User: What is the target, and where does the nanobody sit on it?

Reply: It is subunit IIA of a lactose/cellobiose PTS transporter from Bacillota, part of a bacterial sugar uptake system. The modelled site lies along its helices.

User: Here is the target: MEQVAMELISKSGEARSLAFQALQEAKAGRTDEAALLMKESLICSKQAHKAQSKLLFSESEGNKTEITVLLIHAQDHLMNSLLAQELIKEIIELHESKADKSN

And here is the starting nanobody: EVQLQESGGGLVQAGGSLRLSCAASGSTISGLEMGWYRQAPGKQREVVAVIFGGGRGYYVDSVKGRFTISRDNAKNTVYLQMNSLKPEDTAVYYCNVIQGGPYIRNEWGKGTLVTVSS

Structure prediction before any mutation:
Amino acid sequence: MEQVAMELISKSGEARSLAFQALQEAKAGRTDEAALLMKESLICSKQAHKAQSKLLFSESEGNKTEITVLLIHAQDHLMNSLLAQELIKEIIELHESKADKSN
Amino acid sequence: EVQLQESGGGLVQAGGSLRLSCAASGSTISGLEMGWYRQAPGKQREVVAVIFGGGRGYYVDSVKGRFTISRDNAKNTVYLQMNSLKPEDTAVYYCNVIQGGPYIRNEWGKGTLVTVSS
């Protein structure tokens, strides 16, 4: 079970980091790089969701998952990274909308 | 801003040992969640170990019992002790902060190459 928690933590953390890097590129005017980094962030999120789905599938078949502090921490990473992605997406869109209006 | 530098890689025979170092500068990494990752040729980068701020390490199954992650806050450094190395451990090894953000912008470094010959 530590394996799944490790995957959740690492993929969620990477997704969050890539989203913040995308925001920095968008703020610097490098819109194509920002879009690429957000795409990479979403790939990491998909991998994190896949790991979480293994737990849900196992429990639906009657296998008990031991709840540890590590697993709870991993869920926090996942939820925080998903929220950060959505907020950063909105911030990038707002930034680009203001740039268009200045024209 | 945190800067990280990996070192300690090299060529080693199967069954051998290496100790990797991840030296941080610019800011303390005390209290931060840190990870070691590896990327084998043609494969995606994967986590191998994480260490929490309290110093407890966690490992993926393929390295558990062979690898030990540790930190030395006085040297602002995280280590990966790799024992009983196998050819499948051959990869470029990277360290990084688990939770990147606006205050800890931590891009991937060049890593350190570990080659394990059979």
């Amino acid at each position: 079970m530590e394996q799944v928690a490790m995957e959740l933590i690492s993929k969620s953390g990477e997704a969050r980091s890539l989203a913040f890097q995308a925001l920095q590129e968008a703020k610097a005017g490098r819109t194509d790089e920002a879009a690429l980094l957000m795409k990479e962030s979403l790939i990491c999120s998909k991998q994190a969701h896949k790991a979480q789905s293994k737990l849900l599938f196992s429990e639906s078949e009657g296998n008990k998952t031991e709840i540890t502090v590590l697993l709870i921490h991993a869920q926090d990473h996942l939820m925080n990274s998903l929220l950060a992605q959505e907020l950063i997406k909105e911030i990038i869109e707002l930034h680009e909308s203001k740039a268009d209006k200045s024209n | 801003e945190v800067q990280l530098q990996e070192s300690g890689g090299g060529l080693v025979q199967a069954g051998g040992s290496l100790r990797l170092s991840c030296a941080a500068s610019g800011s303390t990494i005390s209290g931060l969640e840190m990870g070691w990752y590896r990327q084998a040729p043609g494969k995606q980068r994967e986590v191998v170990a994480v260490i929490f701020g309290g110093g407890r390490g966690y490992y993926v199954d393929s390295v558990k019992g062979r690898f030990t992650i540790s930190r030395d806050n006085a040297k602002n450094t995280v280590y990966l002790q790799m024992n009983s190395l196998k050819p499948e451990d051959t990869a470029v090894y990277y360290c990084n902060v688990i939770q990147g953000g606006p205050y800890i912008r931590n891009e991937w470094g060049k890593g350190t190459l570990v080659t394990v010959s059979s």

How should I read the outcomes?

Reply: All structures and binding outcomes are computed, and none rests on an experiment. Each mutant is built from the best design so far and compared with it. Numbering is sequential along each chain, not by an antibody scheme.

User: The nanobody's Glu33, in CDR1, hydrogen-bonds to target His73 and His77, while Phe52, in CDR2, rests on target Ile9, Leu70 and His73. Tell me if E33M with F52V compromises predicted binding.

Reply: Yes, severely, and no reliable pose emerges. Methionine cannot replace the carboxylate's hydrogen bonds and valine covers less surface, so either could be responsible.

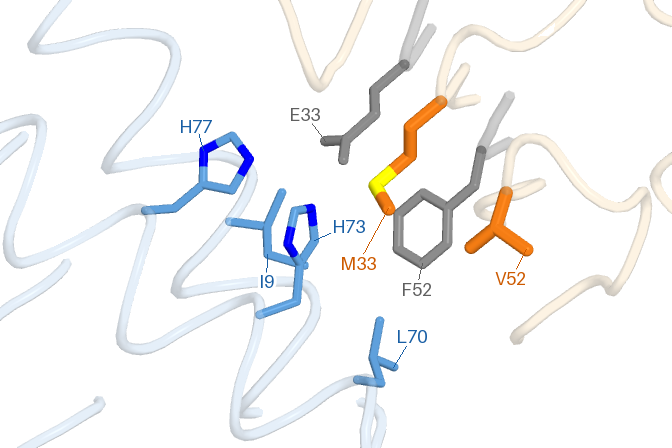
E33M and F52V near target Ile9, Leu70, His73 and His77, with old side chains gray, new ones orange and target residues blue. Only one of the repeated predictions is pictured each time, with dashes for its possible hydrogen bonds; the text goes by what most predictions agree on, which may be fewer bonds.

User: Arg105, in CDR3, grazes target Gln24. Does R105L lose or gain affinity?

Reply: Neither, by prediction, so it is not kept. Leucine only brushes target Phe20. A backbone hydrogen bond to target Ser17 passes from the nanobody's Gly100 to its Asn106, probably an even trade.

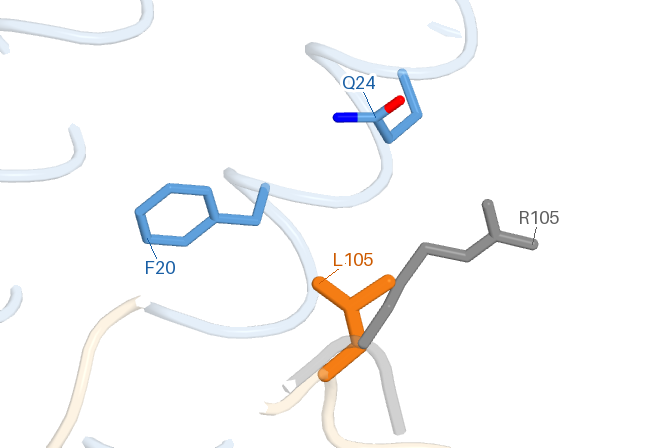
R105L beside target Phe20 and Gln24.

User: Also in CDR3, Gln99 lies against target His77, and Glu107 has no lasting contact. Is Q99D with E107N predicted to strengthen or weaken binding?

Reply: Neither; predicted binding stays about the same, and the starting design stands. Asp99 forms a salt bridge with target Arg16, and Asn107 skims target Gln21. The nanobody's Gly100 loses its backbone hydrogen bonds to target Arg16 and Ser17, perhaps cancelling the benefit.

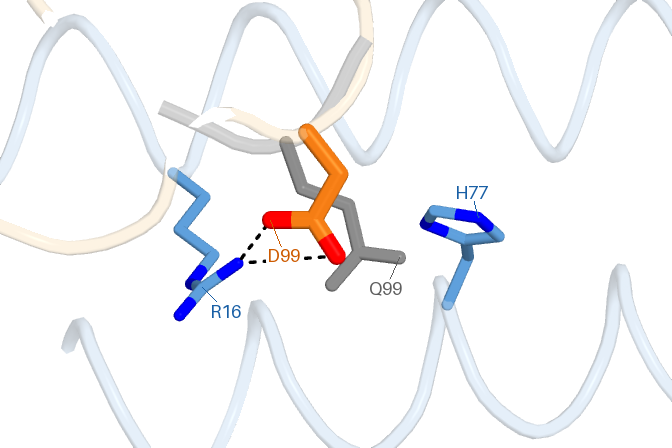
Q99D with target Arg16 and His77.

User: F52M changes the ring on target Ile9, Leu70 and His73, and Q99G removes the side chain on target His77. Tell me if the pair compromises predicted binding.

Reply: It doesn't; it strengthens it, making this the best design so far. Met52 keeps only target His73, and Gly99 lightly touches target Gly13, Arg16 and Ser17. The thinner contacts don't explain the gain. Glycine may let CDR3 settle against the helix, but neither mutation can be credited alone.

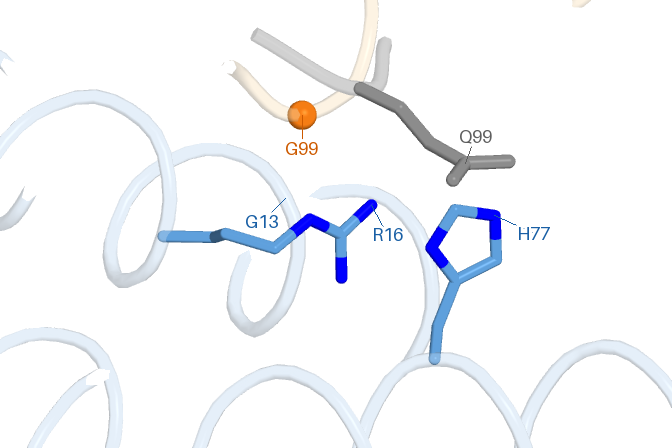
Q99G near target Gly13, Arg16 and His77.

User: Met52 now leans on target His73, and CDR3's Asn106 on target Ser17. Does M52W with N106L lose or gain affinity?

Reply: It is predicted to lose a great deal and is dropped. Trp52 spreads over target Val69, Leu70 and His73, and Leu106 stays on Ser17, but the nanobody's Pro102 leaves target Phe20. Added bulk at either position may dislodge CDR3.

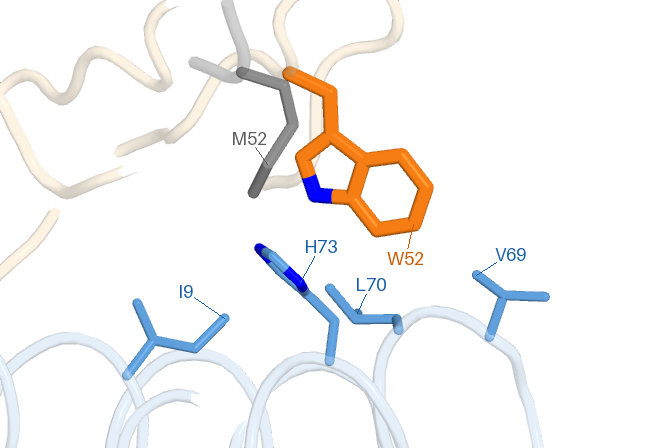
M52W among target Ile9, Val69, Leu70 and His73.

User: Gly99 sits lightly against target Gly13, Arg16 and Ser17. Is G99E predicted to strengthen or weaken binding?

Reply: Predicted to weaken it, so glycine stays. Glu99 makes a salt bridge with target Arg16 and rests on His77. Even a matching charge apparently cannot repay the room or backbone freedom that glycine provides.

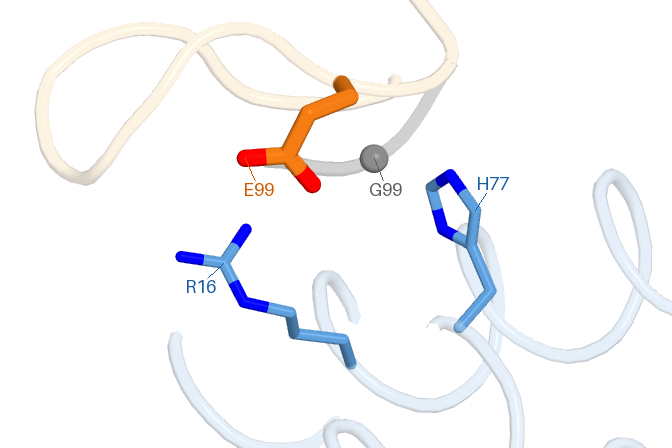
G99E with target Arg16 and His77, the old binder overlaid on the new pose.

User: At that same glycine by target Arg16 and Ser17, tell me if G99V compromises predicted binding.

Reply: Yes, heavily, and it is discarded. Val99 finds no stable partner and the pose shifts. The nanobody's Gln44 and Arg45 pair with target Lys11 and Glu14, while its Pro102 loses target Phe20. A side chain branching so near the backbone probably doesn't fit the loop.

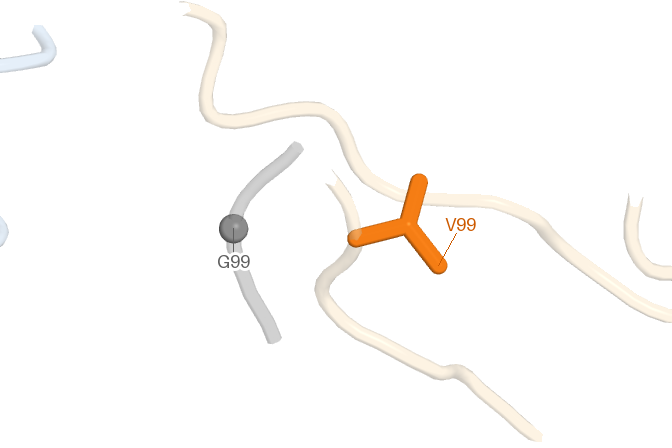
G99V, with the old binder overlaid on the new pose and no target residue close enough to draw.

User: In CDR3, Gly101 brushes target Phe20 and Pro102 lies against it. Does G101P with P102L lose or gain affinity?

Reply: It loses predicted affinity, so neither is kept. Both new residues lack steady target contact. Moving the rigid proline likely reshapes the turn that meets Phe20.

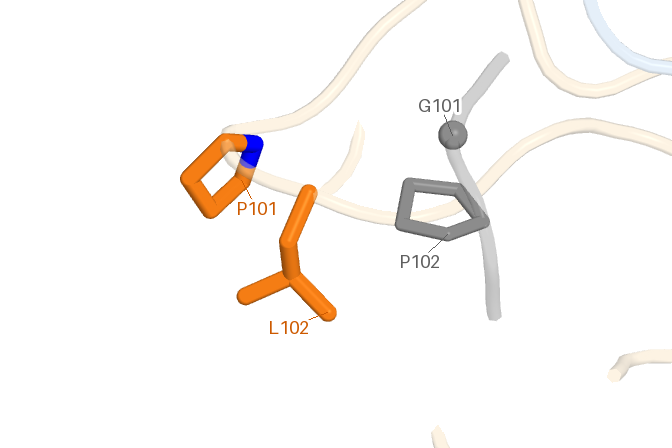
G101P and P102L, with the old binder overlaid on the new pose and no target residue near enough to show.

User: CDR2's Tyr58 covers target Met6 and Leu70, and CDR3's Gly100 skims target Arg16, Ser17 and Phe20. Is Y58F with G100S predicted to strengthen or weaken binding?

Reply: Predicted to weaken it, and the pair is dropped. Phe58 keeps both partners and adds target Glu2, while Ser100 grazes only Arg16. Losing the flexible glycine is a plausible cause, though the missing tyrosine hydroxyl could also matter.

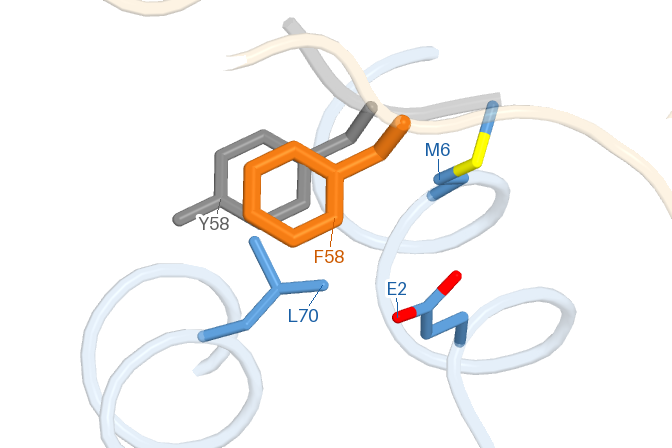
Y58F against target Glu2, Met6 and Leu70.

User: Met52 rests on target His73, and Arg105 now just reaches target Glu25. Tell me if M52L with R105P compromises predicted binding.

Reply: No, it is about unchanged, so the best design so far stands. Leu52 holds His73 as methionine does, suggesting that either medium-sized hydrophobic residue will serve. Pro105 makes no lasting contact, but the arginine had little to lose.

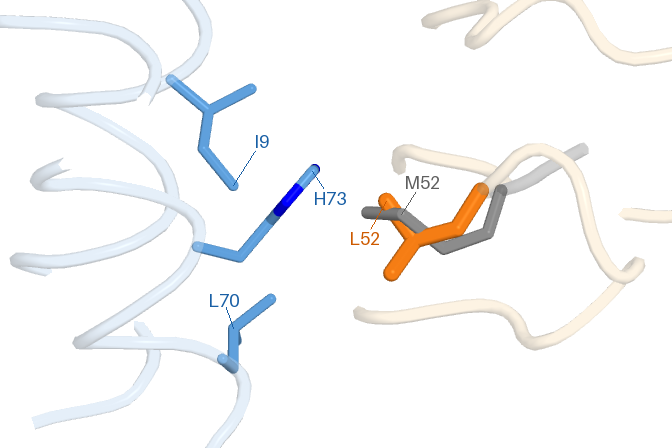
M52L near target Ile9, Leu70 and His73.

User: Glu33 hydrogen-bonds to target His73 and His77, and CDR2's Val50 sits on target Met6. Does E33D with V50W lose or gain affinity?

Reply: The predicted loss is large, with no trustworthy pose, so both are discarded. Aspartate may be too short to reach the histidines, or tryptophan too big for the space at Met6.

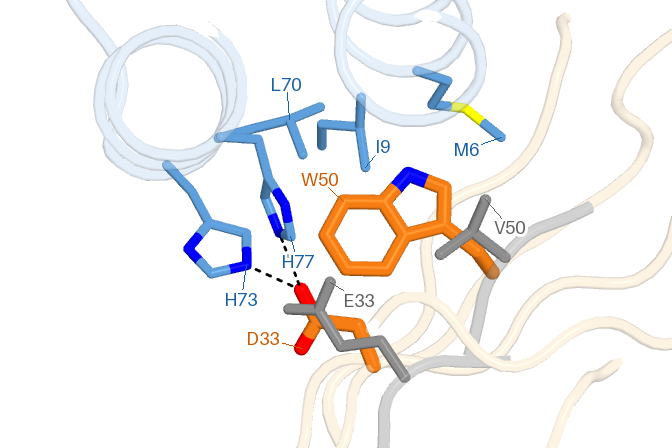
E33D and V50W near target Met6, Ile9, Leu70, His73 and His77.

User: Gly100 lies lightly on target Arg16, Ser17 and Phe20. Is G100Y predicted to strengthen or weaken binding?

Reply: Predicted to weaken it, so Gly100 remains. Tyrosine merely grazes Arg16. In the framework, Tyr37 gains a hydrogen bond to target Ser10 while Asp61 loses one to target Gln3. As with serine, a side chain here seems to hold the loop off the helix.

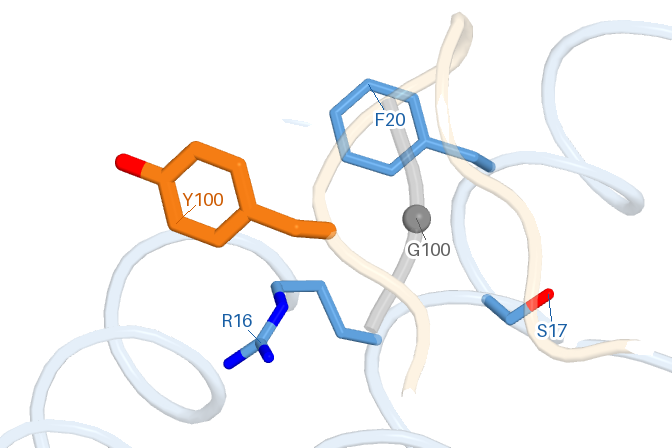
G100Y near target Arg16, Ser17 and Phe20.

User: Asn106 rests on target Ser17, and Glu107 brushes target Gln21. Tell me if N106G with E107L compromises predicted binding.

Reply: It doesn't; it strengthens it, and this becomes the best design so far. The Gly106 backbone hydrogen-bonds to target Ser17 and Gln21, and Leu107 settles against Gln21. Glycine probably lets the backbone approach while leucine adds nonpolar contact, though their shares cannot be separated.

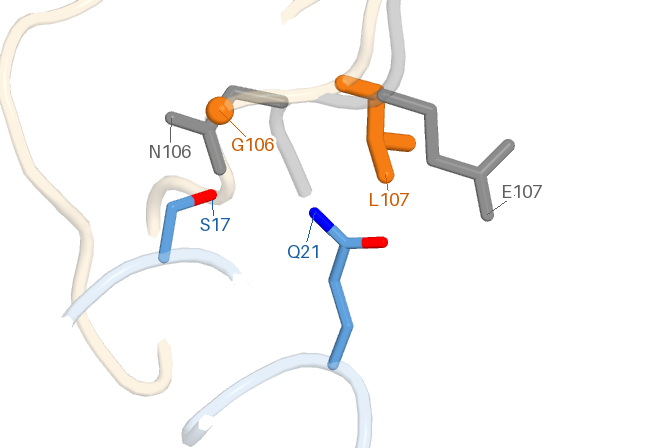
N106G and E107L with target Ser17 and Gln21.

User: In this design, Arg105 grazes target Gln24. Does R105L lose or gain affinity here?

Reply: It gains predicted affinity and is carried forward. Leu105 nestles against target Phe20, Gln21 and Gln24, and its backbone hydrogen-bonds to Gln21. The same mutation made little difference in the starting design, so the intervening changes, perhaps those at 106 and 107, seem to bring leucine within reach of this patch.

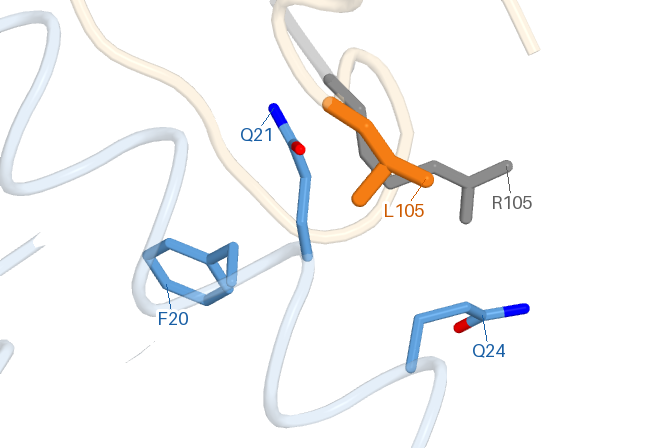
R105L against target Phe20, Gln21 and Gln24.

User: The Gly99 backbone now hydrogen-bonds to target Ser17, and Leu105 covers target Phe20, Gln21 and Gln24. Is G99H with L105Y predicted to strengthen or weaken binding?

Reply: Predicted to weaken it greatly, so neither is kept. His99 hydrogen-bonds to target Arg16 and touches His77, and Tyr105 moves onto target Ser17 and Phe20. The nanobody's Gly100 loses its bond to Ser17, and its Leu107 leaves Gln21. The rings likely push the loop out of place.

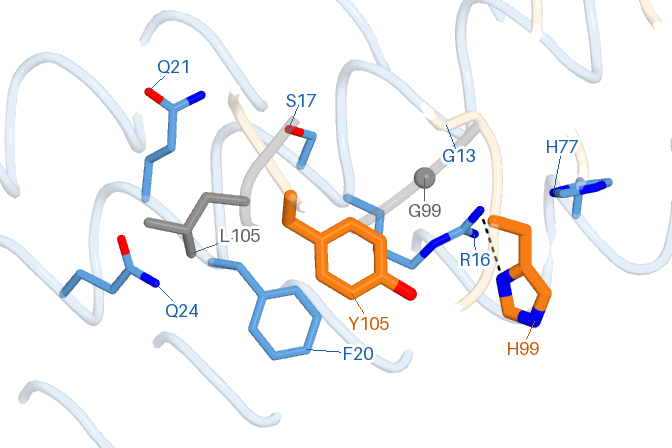
G99H and L105Y near target Arg16, Ser17, Phe20, Gln21 and His77.

User: Again from Gly99 on target Ser17 and Leu105 on target Phe20, Gln21 and Gln24, tell me if G99R with L105R compromises predicted binding.

Reply: Yes, and the pair is dropped. Arg99 reaches target His77 but sits beside Arg16, whose positive charge probably repels it. Arg105 keeps Gln24 and the backbone bond to Gln21 but gives up Phe20.

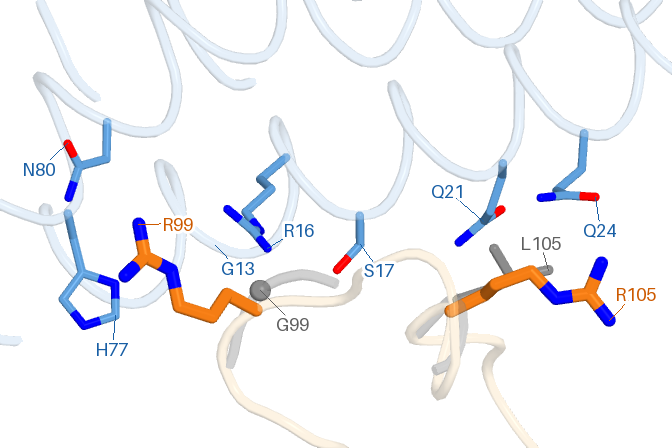
G99R and L105R near target Arg16, Gln21, Gln24 and His77.

User: With the same starting contacts, Gly99 on target Ser17 and Leu105 on the patch around target Phe20, does G99T with L105S lose or gain affinity?

Reply: It loses much of its predicted affinity and is not kept. Thr99 only brushes target Arg16, Ser105 only brushes target Ser17, and the nanobody's Gly100 loses its bond to Ser17. Threonine branches like valine and may distort the loop similarly, while serine is probably too small and polar to replace leucine.

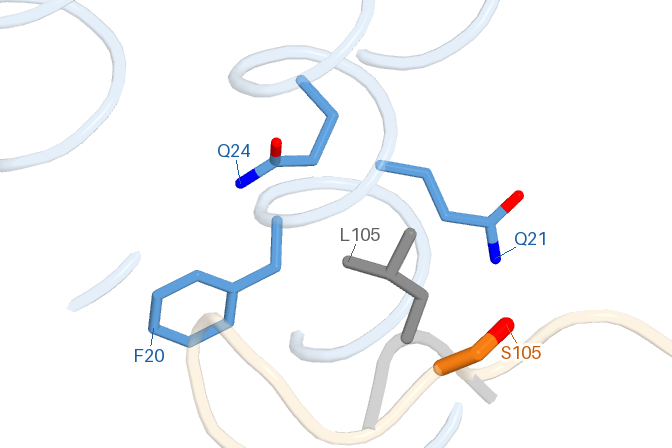
L105S near target Phe20, Gln21 and Gln24.

User: Which design is best overall?

Reply: The one carrying F52M, Q99G, R105L, N106G and E107L. Its predicted binding is far better than the starting design's, though the modelled interface is only moderately confident.

Its sequence is: EVQLQESGGGLVQAGGSLRLSCAASGSTISGLEMGWYRQAPGKQREVVAVIMGGGRGYYVDSVKGRFTISRDNAKNTVYLQMNSLKPEDTAVYYCNVIGGGPYILGLWGKGTLVTVSS

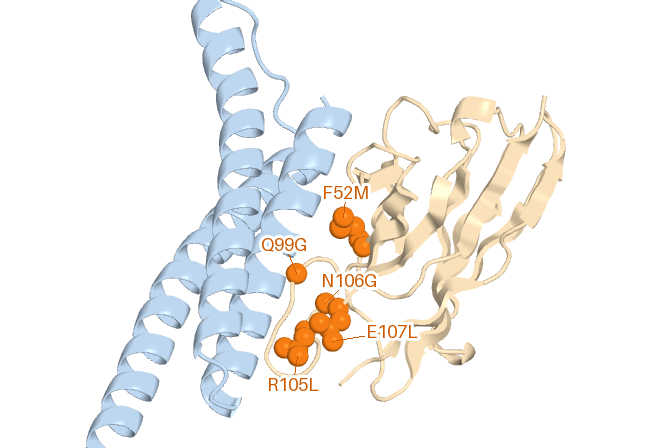
The whole final complex, with the target pale blue, the nanobody pale orange and side chains that differ from the start as orange spheres.

User: What does this target want from a binder?

Reply: The predictions favor a CDR3 lying close along the target helix from Ser17 to Gln24. Nanobody glycines at 99, 100 and 106 offer backbone hydrogen bonds to target Ser17 and Gln21, while Pro102, Leu105 and Leu107 supply nonpolar contact around target Phe20 and Gln21.

At the target's histidines, they favor keeping the nanobody's Glu33, with methionine or leucine at 52, although Glu33 is never changed alone. Its Val47, Val50, Tyr58 and Val60 surround target Met6, and Asp61 and Lys64 bond to target Gln3 and Glu2, but none of these is tested in isolation.

The predictions disfavor side chains at nanobody positions 99 and 100, especially valine or threonine at 99, and even a salt bridge to target Arg16 brings no net gain. Mutants with tryptophan at 50 or 52, a relocated proline or a replacement for Leu105 also fare worse, though each carries a second mutation. Here, a close-fitting loop appears to matter more than extra side-chain contacts.